The starting design was a 70-residue minibinder that sat against galactoside O-acetyltransferase mainly through its first and third helices.

Target sequence: MRRIERFPSPGEKNSMQYFSRIVGLPRLSFNFLILSFCRYLPWLGLKNWLYRRLLNVQIGKNVSVGLMAMFDVFFPQLISIGENSIIGYNATVLTHEFLVREYRKGRVEIGRGVVIGNSTVILPGVSIGDGAVVGACSLVNKDIPAGVLAAGVPARVIRVLKDED

Starting binder: DTRDRLLEYAINALRDEYQDKDVSEAEHRAHGQKILAVVAKKAAKLGLDEDEFFVWGVNELDDYIDAEFQ

Computed backbone of the complex, before any changes:
């Protein structure tokens, strides 16, 4: 299970219909615009500054966020990424989920020296240990131990990584 | 130690499954030790080295805990 907070939908509609009670439209629109700009920005240093300063994402030194990567629009501040990590092309990092009867919120902690493969999805409330590699097109729905290769839908640990990897 | 890493992994997974319930850390540890004992006994029949035991053990703990909590 993931480390998540659960909030009942405030009425009979699905929880997304009440999104503005969760994050006001001005802040949400700002987050979306900054994230949308960052998706197509190739300047790694400037991109990290924007994430850090305007969206309060905790991003360590020398993090590389690939083109078309997407961070959660509602709670980007719940994302932390340790130094020297790579977020692959088109990867998605989520800190919220809308469901019919509830919405969920959870912190994502990505360690130091982690590689997140292209087009991988990370769900709310997970931690990825230092030096782990997550393969492309994976779904991370539980914690990944440090120093392993994990991949798949859902991601499973494949092997322990050695320096020659 | 690989067994210690697996125990910590199991305890963390169980804490996450019980996050809304009044369960002590000692109870999580005891539960984790019981599950790991089962998993380690299965592993002994397979002749795994330390790294193989860790990989197999993490995945087996995931499957065991998922089955228990569905």
């Amino acid at each position: 299970m993931r480390r998540i907070e659960r909030f009942p939908s405030p009425g009979e509609k699905n929880s997304m219909q009440y999104f503005s009670r969760i994050v006001g439209l001005p802040r949400l629109s700002f987050n979306f615009l900054i994230l949308s700009f960052c998706r197509y920005l190739p300047w790694l240093g400037l991109k990290n500054w924007l994430y850090r300063r305007l969206l309060n994402v905790q991003i360590g030194k020398n993090v590389s966020v690939g083109l078309m990567a997407m961070f959660d629009v509602f709670f980007p501040q719940l994302i932390s990424i340790g130094e020297n990590s790579i977020i692959g092309y088109n990867a998605t990092v989520l800190t919220h989920e809308f469901l019919v009867r509830e919405y969920r919120k959870g912190r994502v902690e990505i360690g130091r020296g982690v590689v997140i493969g292209n087009s991988t999805v990370i769900l709310p409330g997970v931690s990825i240990g230092d030096g782990a590699v997550v393969g492309a097109c994976s779904l991370v729905n539980k914690d990944i131990p440090a120093g392993v290769l994990a991949a798949g839908v859902p991601a499973r640990v494949i092997r322990v990584l050695k320096d020659e990897d | 130690d690989t067994r210690d890493r697996l125990l910590e992994y199991a305890i963390n997974a169980l804490r996450d499954e019980y996050q809304d319930k009044d369960v002590s850390e000692a109870e999580h540890r005891a539960h984790g030790q019981k599950i790991l004992a089962v998993v380690a006994k299965k592993a002994a029949k397979l002749g795994l080295d330390e790294d193989e035991f860790f990989v197999w053990g993490v995945n087996e703990l995931d499957d065991y805990i998922d089955a228990e909590f569905q």

The binder's first helix and the loop after it met the target's N-terminus, Met1 to Ile4, and a target loop around Pro145. The third helix laid Phe54, Val55 and Val58 across a largely hydrophobic patch that included the target's Pro145, Val148, Val157 and Ile158. Around that patch, binder Asp51, Asp63 and Asp66 formed salt bridges with target Lys162, Arg156 and Lys142, respectively. All structures and binding outcomes here were computed, and none was measured. Each variant was built on the best design so far, called the reference, and compared with it.

The R5K and F54M variant was predicted to bind much less strongly. In the reference, binder Arg5 hydrogen-bonded to the backbone of target Ala146, and the Phe54 ring rested on target Pro145 and Val148. The variant could not be placed reliably, so its contacts were unknown. Losing either the guanidinium group or the flat ring may have mattered.

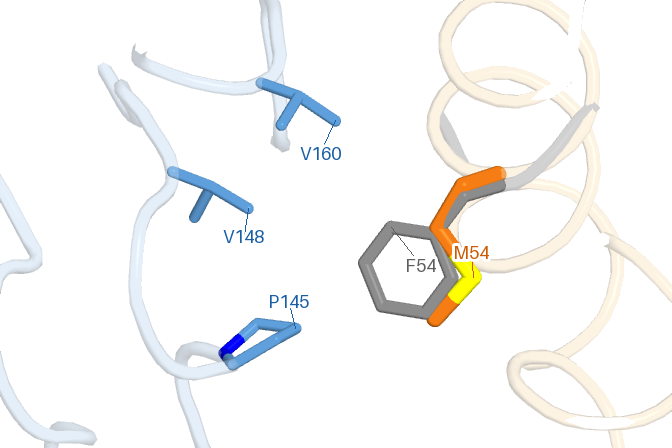
F54M is shown with the old side chain in gray, the new one in orange, and target Pro145, Val148 and Val160 in blue. Here and below, any dashes link polar atoms that lie close in one sampled model; some don't hold up in repeat predictions, and the text doesn't count them.

E17D and D62N, applied to the starting design, yielded a binder predicted to be about equivalent, and were not kept. The shorter Asp17 still hydrogen-bonded to the backbone of target Met1, and neutral Asn62 still lay against target Lys142. Binder Tyr9 gained a hydrogen bond to the backbone of target Asp143, with no evident net benefit.

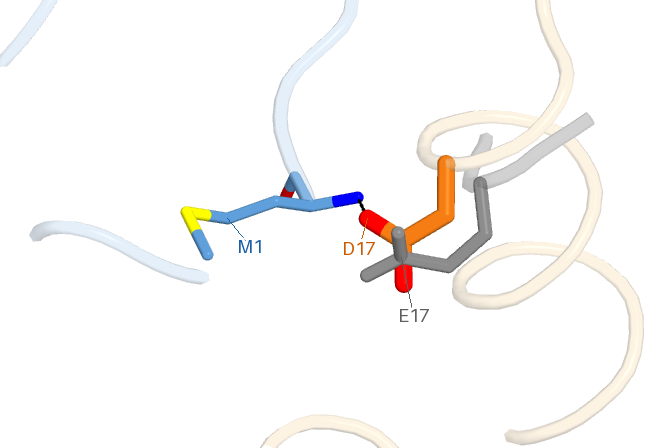
E17D is shown beside target Met1.

The model said that F54Q, V55W and V58I greatly weakened the interface. Binder Val55 had nestled against target Val157, Ile158 and Arg159, and Val58 against target Pro145 and Val157. No dependable pose emerged. Making one hydrophobic residue polar while enlarging its neighbours plausibly spoiled the fit.

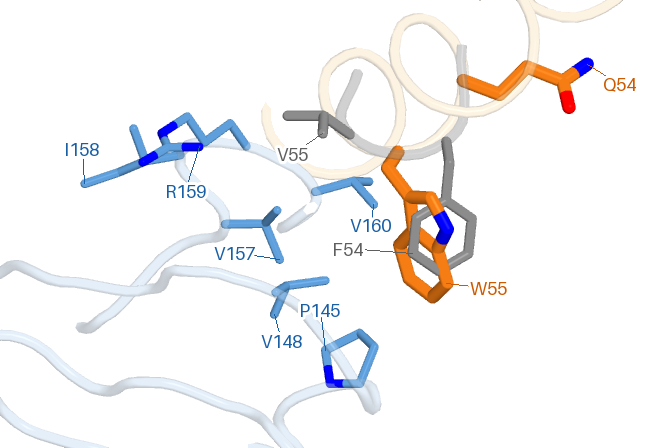
V55W and F54Q are shown with target Pro145, Val148 and Val157 through Val160.

D51K, V58G and D62L were expected to impair binding severely, and the variant's position on the target was uncertain. Lysine put a positive charge where aspartate had paired with target Lys162, glycine removed a hydrophobic side chain and tends to destabilize helices, and leucine removed an acid beside target Lys142. Any of these could have contributed.

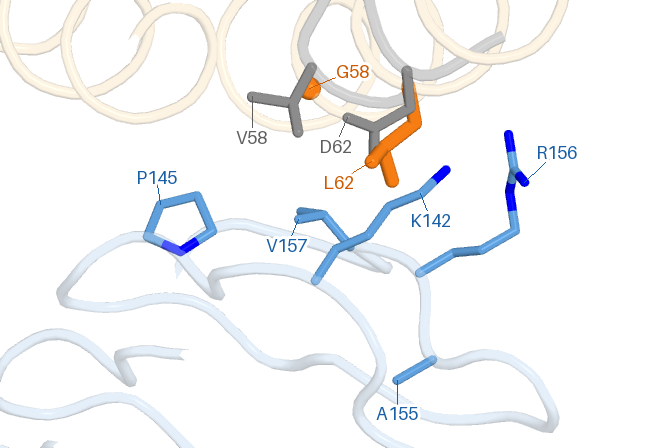
D62L and V58G are shown with target Lys142, Pro145, Ala155, Arg156 and Val157.

Next came Y9H, Q19D and V55Y, and the result was predicted to be a far looser binder. Binder Tyr9 had leaned on target Pro145, while Gln19 had hydrogen-bonded to the backbone of target Arg2 and Ile4. With no trustworthy pose, one could only infer that aspartate lacked glutamine's reach and donor group, or that tyrosine crowded the space valine had filled.

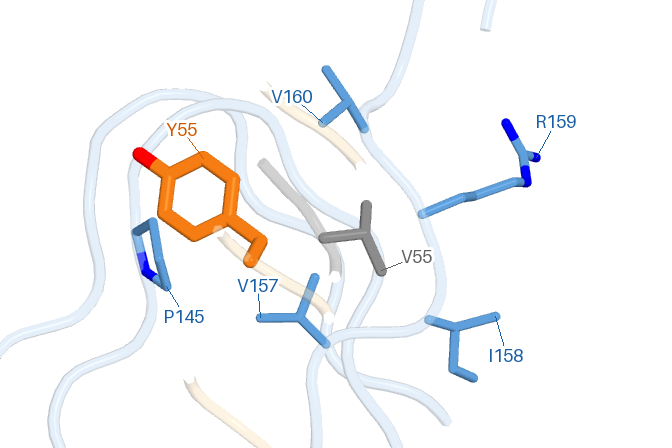
V55Y is shown with target Pro145 and Val157 through Val160.

The E27K and Q33E variant was predicted to bind more strongly, and it became the reference. Both positions lay on the binder's second helix, and neither made lasting contact with the target before or after. The contacts did not explain the gain.

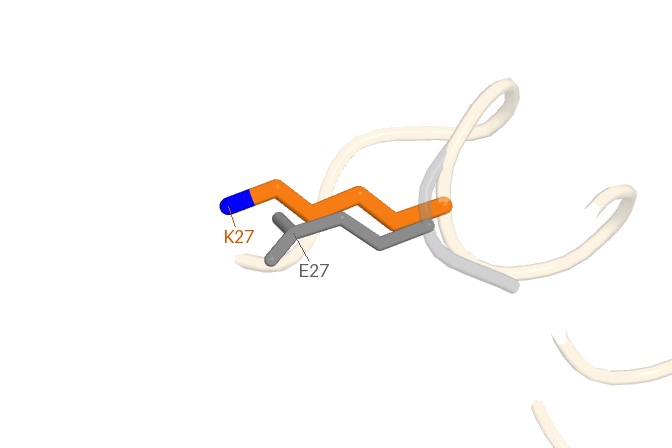
E27K is shown with no target residue near enough to draw.

D16H and V58F, applied to this new reference, yielded a much looser binder in the prediction. His16 still touched target Arg3 but lacked the aspartate's salt bridge to it, while Phe58 met the same target residues as valine had. The binder also lost hydrogen bonds to the backbone of target Met1 and Arg2, and its Tyr9 came off target Pro145. The larger side chains may have displaced the first helix.

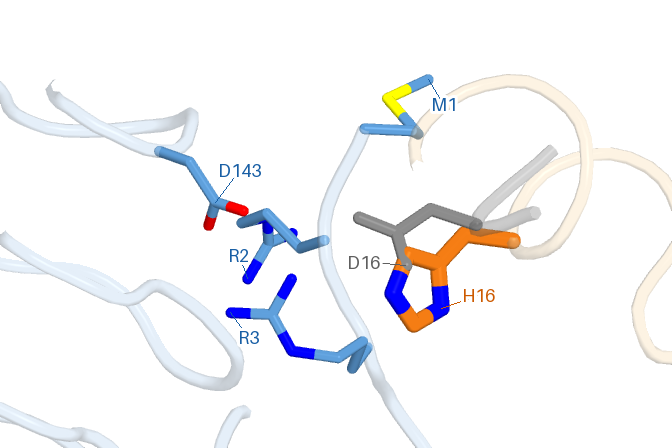
D16H is shown with target Met1, Arg2, Arg3 and Asp143.

According to the model, N59I and D62W weakened the interface sharply, leaving no convincing bound arrangement. Binder Asn59 had touched target Arg156 and hydrogen-bonded to the backbone of target Val157. An isoleucine side chain cannot make that bond, and tryptophan may have been too bulky beside target Lys142.

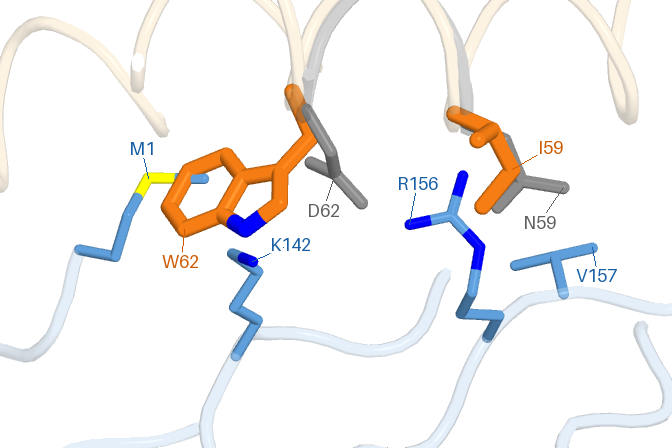
N59I and D62W are laid onto the earlier design's pose, with target Met1, Lys142, Arg156 and Val157.

D1S, L14Y and D16N were predicted to improve binding, and all were carried forward. Binder positions 1 and 14 had no persistent target contact in either form. Asn16 gave up the salt bridge to target Arg3 but hydrogen-bonded to the backbone of target Met1, and binder Asn12 gained a hydrogen bond to target Asp143. Removing a negative charge near Asp143 may have helped in this setting, though no substitution was tested alone.

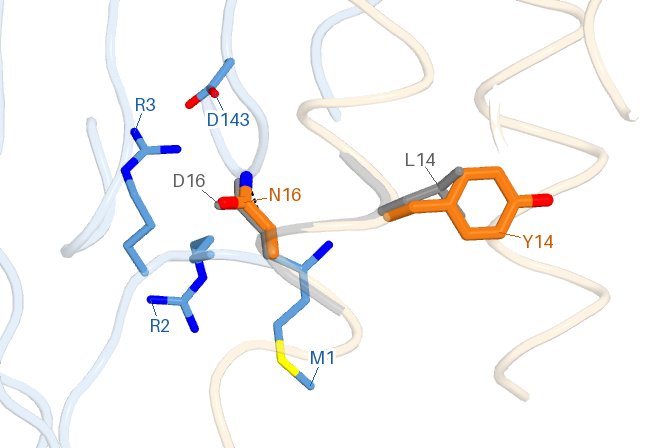
D16N and L14Y are shown with target Met1, Arg2, Arg3 and Asp143.

N12K, Q19W and D66Q were evaluated together, and the resulting binder was predicted to be far looser. Lys12 gained a salt bridge to target Asp143 and a hydrogen bond to target Ser127. However, Trp19 lay along target Arg3 to Glu5 without glutamine's hydrogen bonds to the backbone, and Gln66 lost the salt bridge to target Lys142. The losses apparently outweighed the gains.

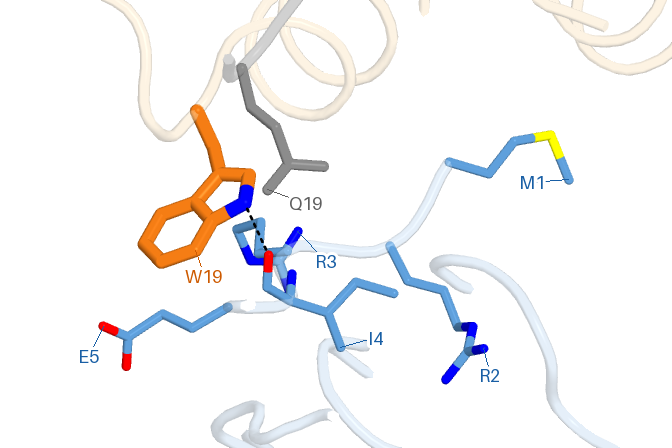
Q19W is shown with target Met1 through Glu5.

The R5K, D63T and D66I variant was expected to bind much less strongly. Lys5 did not keep the hydrogen bond to target Ala146, and the salt bridges to target Arg156 and Lys142 disappeared. Ile66 reached target Met1 instead, but that hydrophobic contact seemed a poor trade for the polar ones.

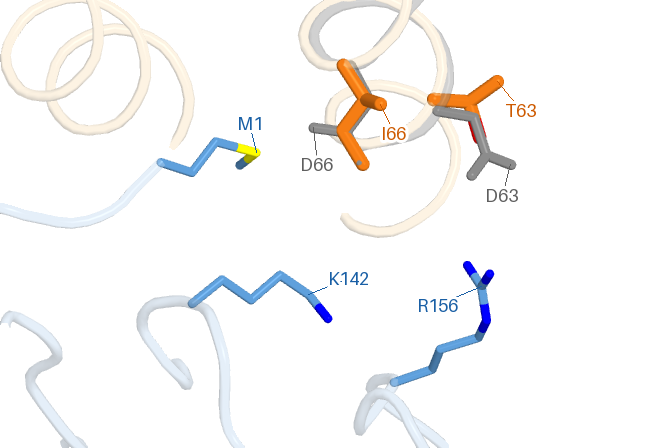
D66I and D63T are shown with target Met1, Lys142 and Arg156.

E17K, F54M and D66N yielded a binder expected to hold the target far more loosely. Lys17 stayed against target Met1 without hydrogen-bonding to it. Met54 touched target Pro145 and Val160 but missed Val148, and Asn66 could not form the salt bridge to target Lys142. Each substitution gave something up, so none could be singled out.

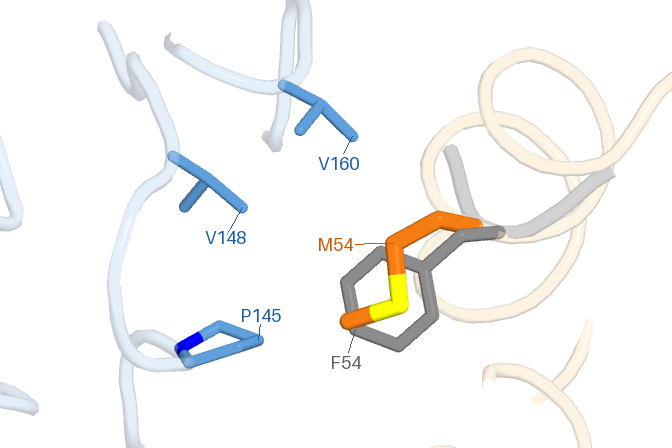
F54M is shown with target Pro145, Val148 and Val160.

The model said that E8A and N16D weakened the interface greatly. Asp16 recovered the salt bridge to target Arg3 but again placed a negative charge near target Asp143, which lost its hydrogen bond from binder Asn12. Binder position 8 made no consistent target contact either way, although an indirect cost of E8A could not be excluded.

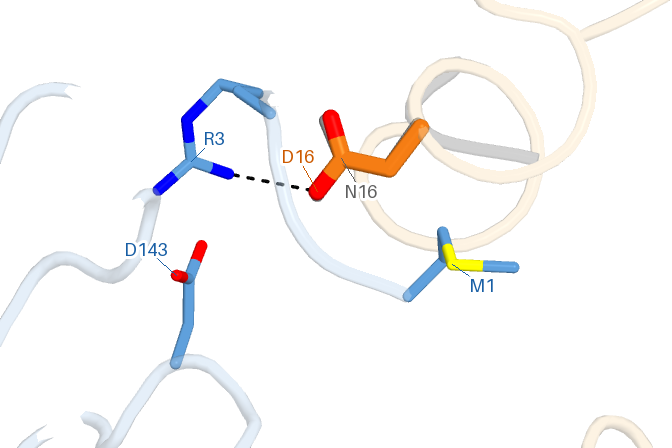
N16D is shown with target Met1, Arg3 and Asp143.

N12D, K21Y and V58H were predicted to impair binding badly. Asp12 lost the hydrogen bond to target Asp143, as might be expected between acids, while binder position 21 remained uninvolved. His58 sat against target Pro145 and Val157, and binder Tyr9 left Pro145. This echoed the variant containing V58F and suggested that a ring at position 58 competed with Tyr9 for space.

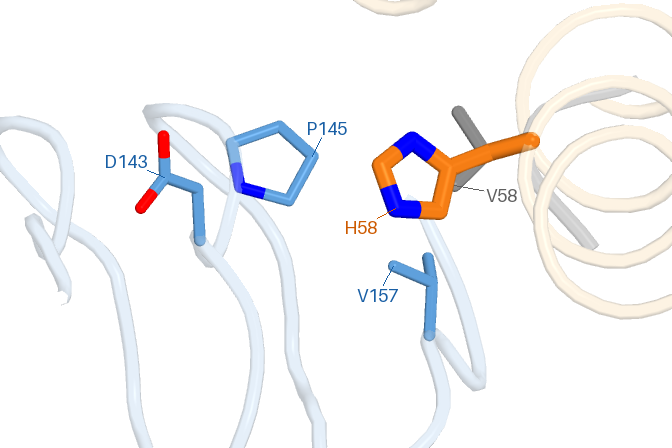
V58H is shown with target Asp143, Pro145 and Val157.

With Q19I and D63I, the binder was predicted to be much looser than the reference. Ile19 touched target Arg3 but lost the hydrogen bonds to target Arg2 and Ile4, and Ile63 no longer engaged target Arg156. Hydrophobic side chains seemed ill suited to these polar partners.

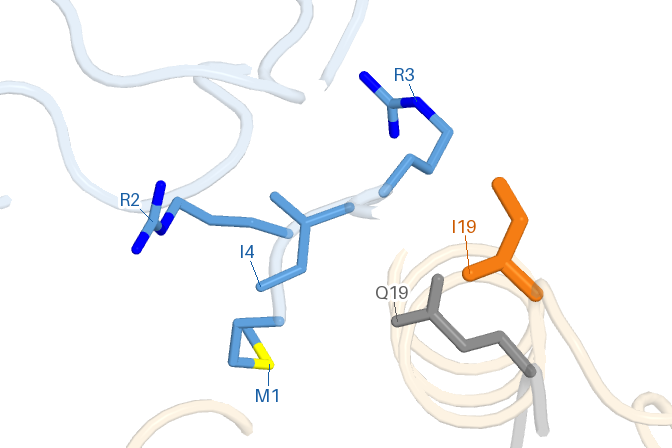
Q19I is shown with target Met1 through Ile4.

The N16D, W56F and D62N variant was predicted to bind more strongly, and it became the reference. Asp16 regained its salt bridge to target Arg3, and Phe56, like the tryptophan before it, made no stable target contact. Binder Asn62 and Ala13 now touched target Met1. Target Asp143 lost its hydrogen bond to binder Asn12 but gained one from binder Tyr9 to its backbone. Both N16D and D62N had appeared in variants that did not improve, so their effects likely depended on the accompanying substitutions, or the gain came from W56F.

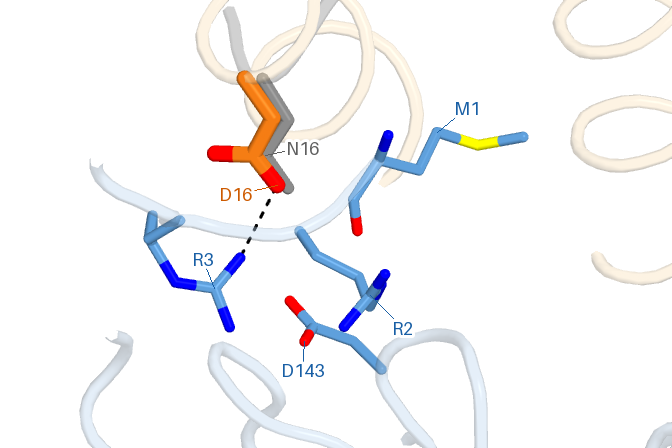
N16D is shown with target Met1, Arg2, Arg3 and Asp143.

That variant was the best overall, with predicted binding far better than the start. It carried D1S, L14Y, E27K, Q33E, W56F and D62N, with position 16 back at its original aspartate.

Final binder: STRDRLLEYAINAYRDEYQDKDVSEAKHRAHGEKILAVVAKKAAKLGLDEDEFFVFGVNELNDYIDAEFQ

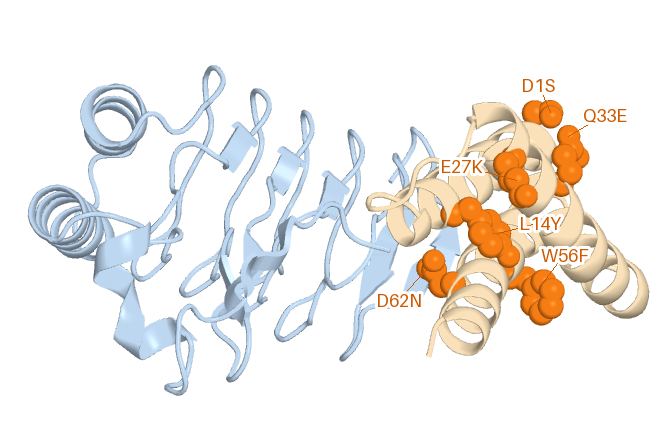
The final complex is shown with the target in pale blue, the binder in pale orange, and side chains that differ from the start as orange spheres.

Because substitutions always came in groups, the lessons for single positions are inferences. The predictions favored a binder with a snug hydrophobic centre: aromatic Phe54 and compact Val55 and Val58 over the target's Pro145, Val148 and Val157. Around it they favored acids at binder positions 51, 63 and 66, facing target Lys162, Arg156 and Lys142. They also favored side chains able to hydrogen-bond to the target's backbone, namely Arg5, an acid at 17, Gln19 and Asn59. Binder positions 16 and 62 accepted aspartate or asparagine, depending on context.

The changes to avoid, by these predictions, were bulky rings at binder positions 55 and 58, loss of the ring at 54, removal of the flanking acids, and hydrophobic replacements for residues that bonded to the target's backbone. Every improved variant kept that framework and included substitutions outside the direct contacts.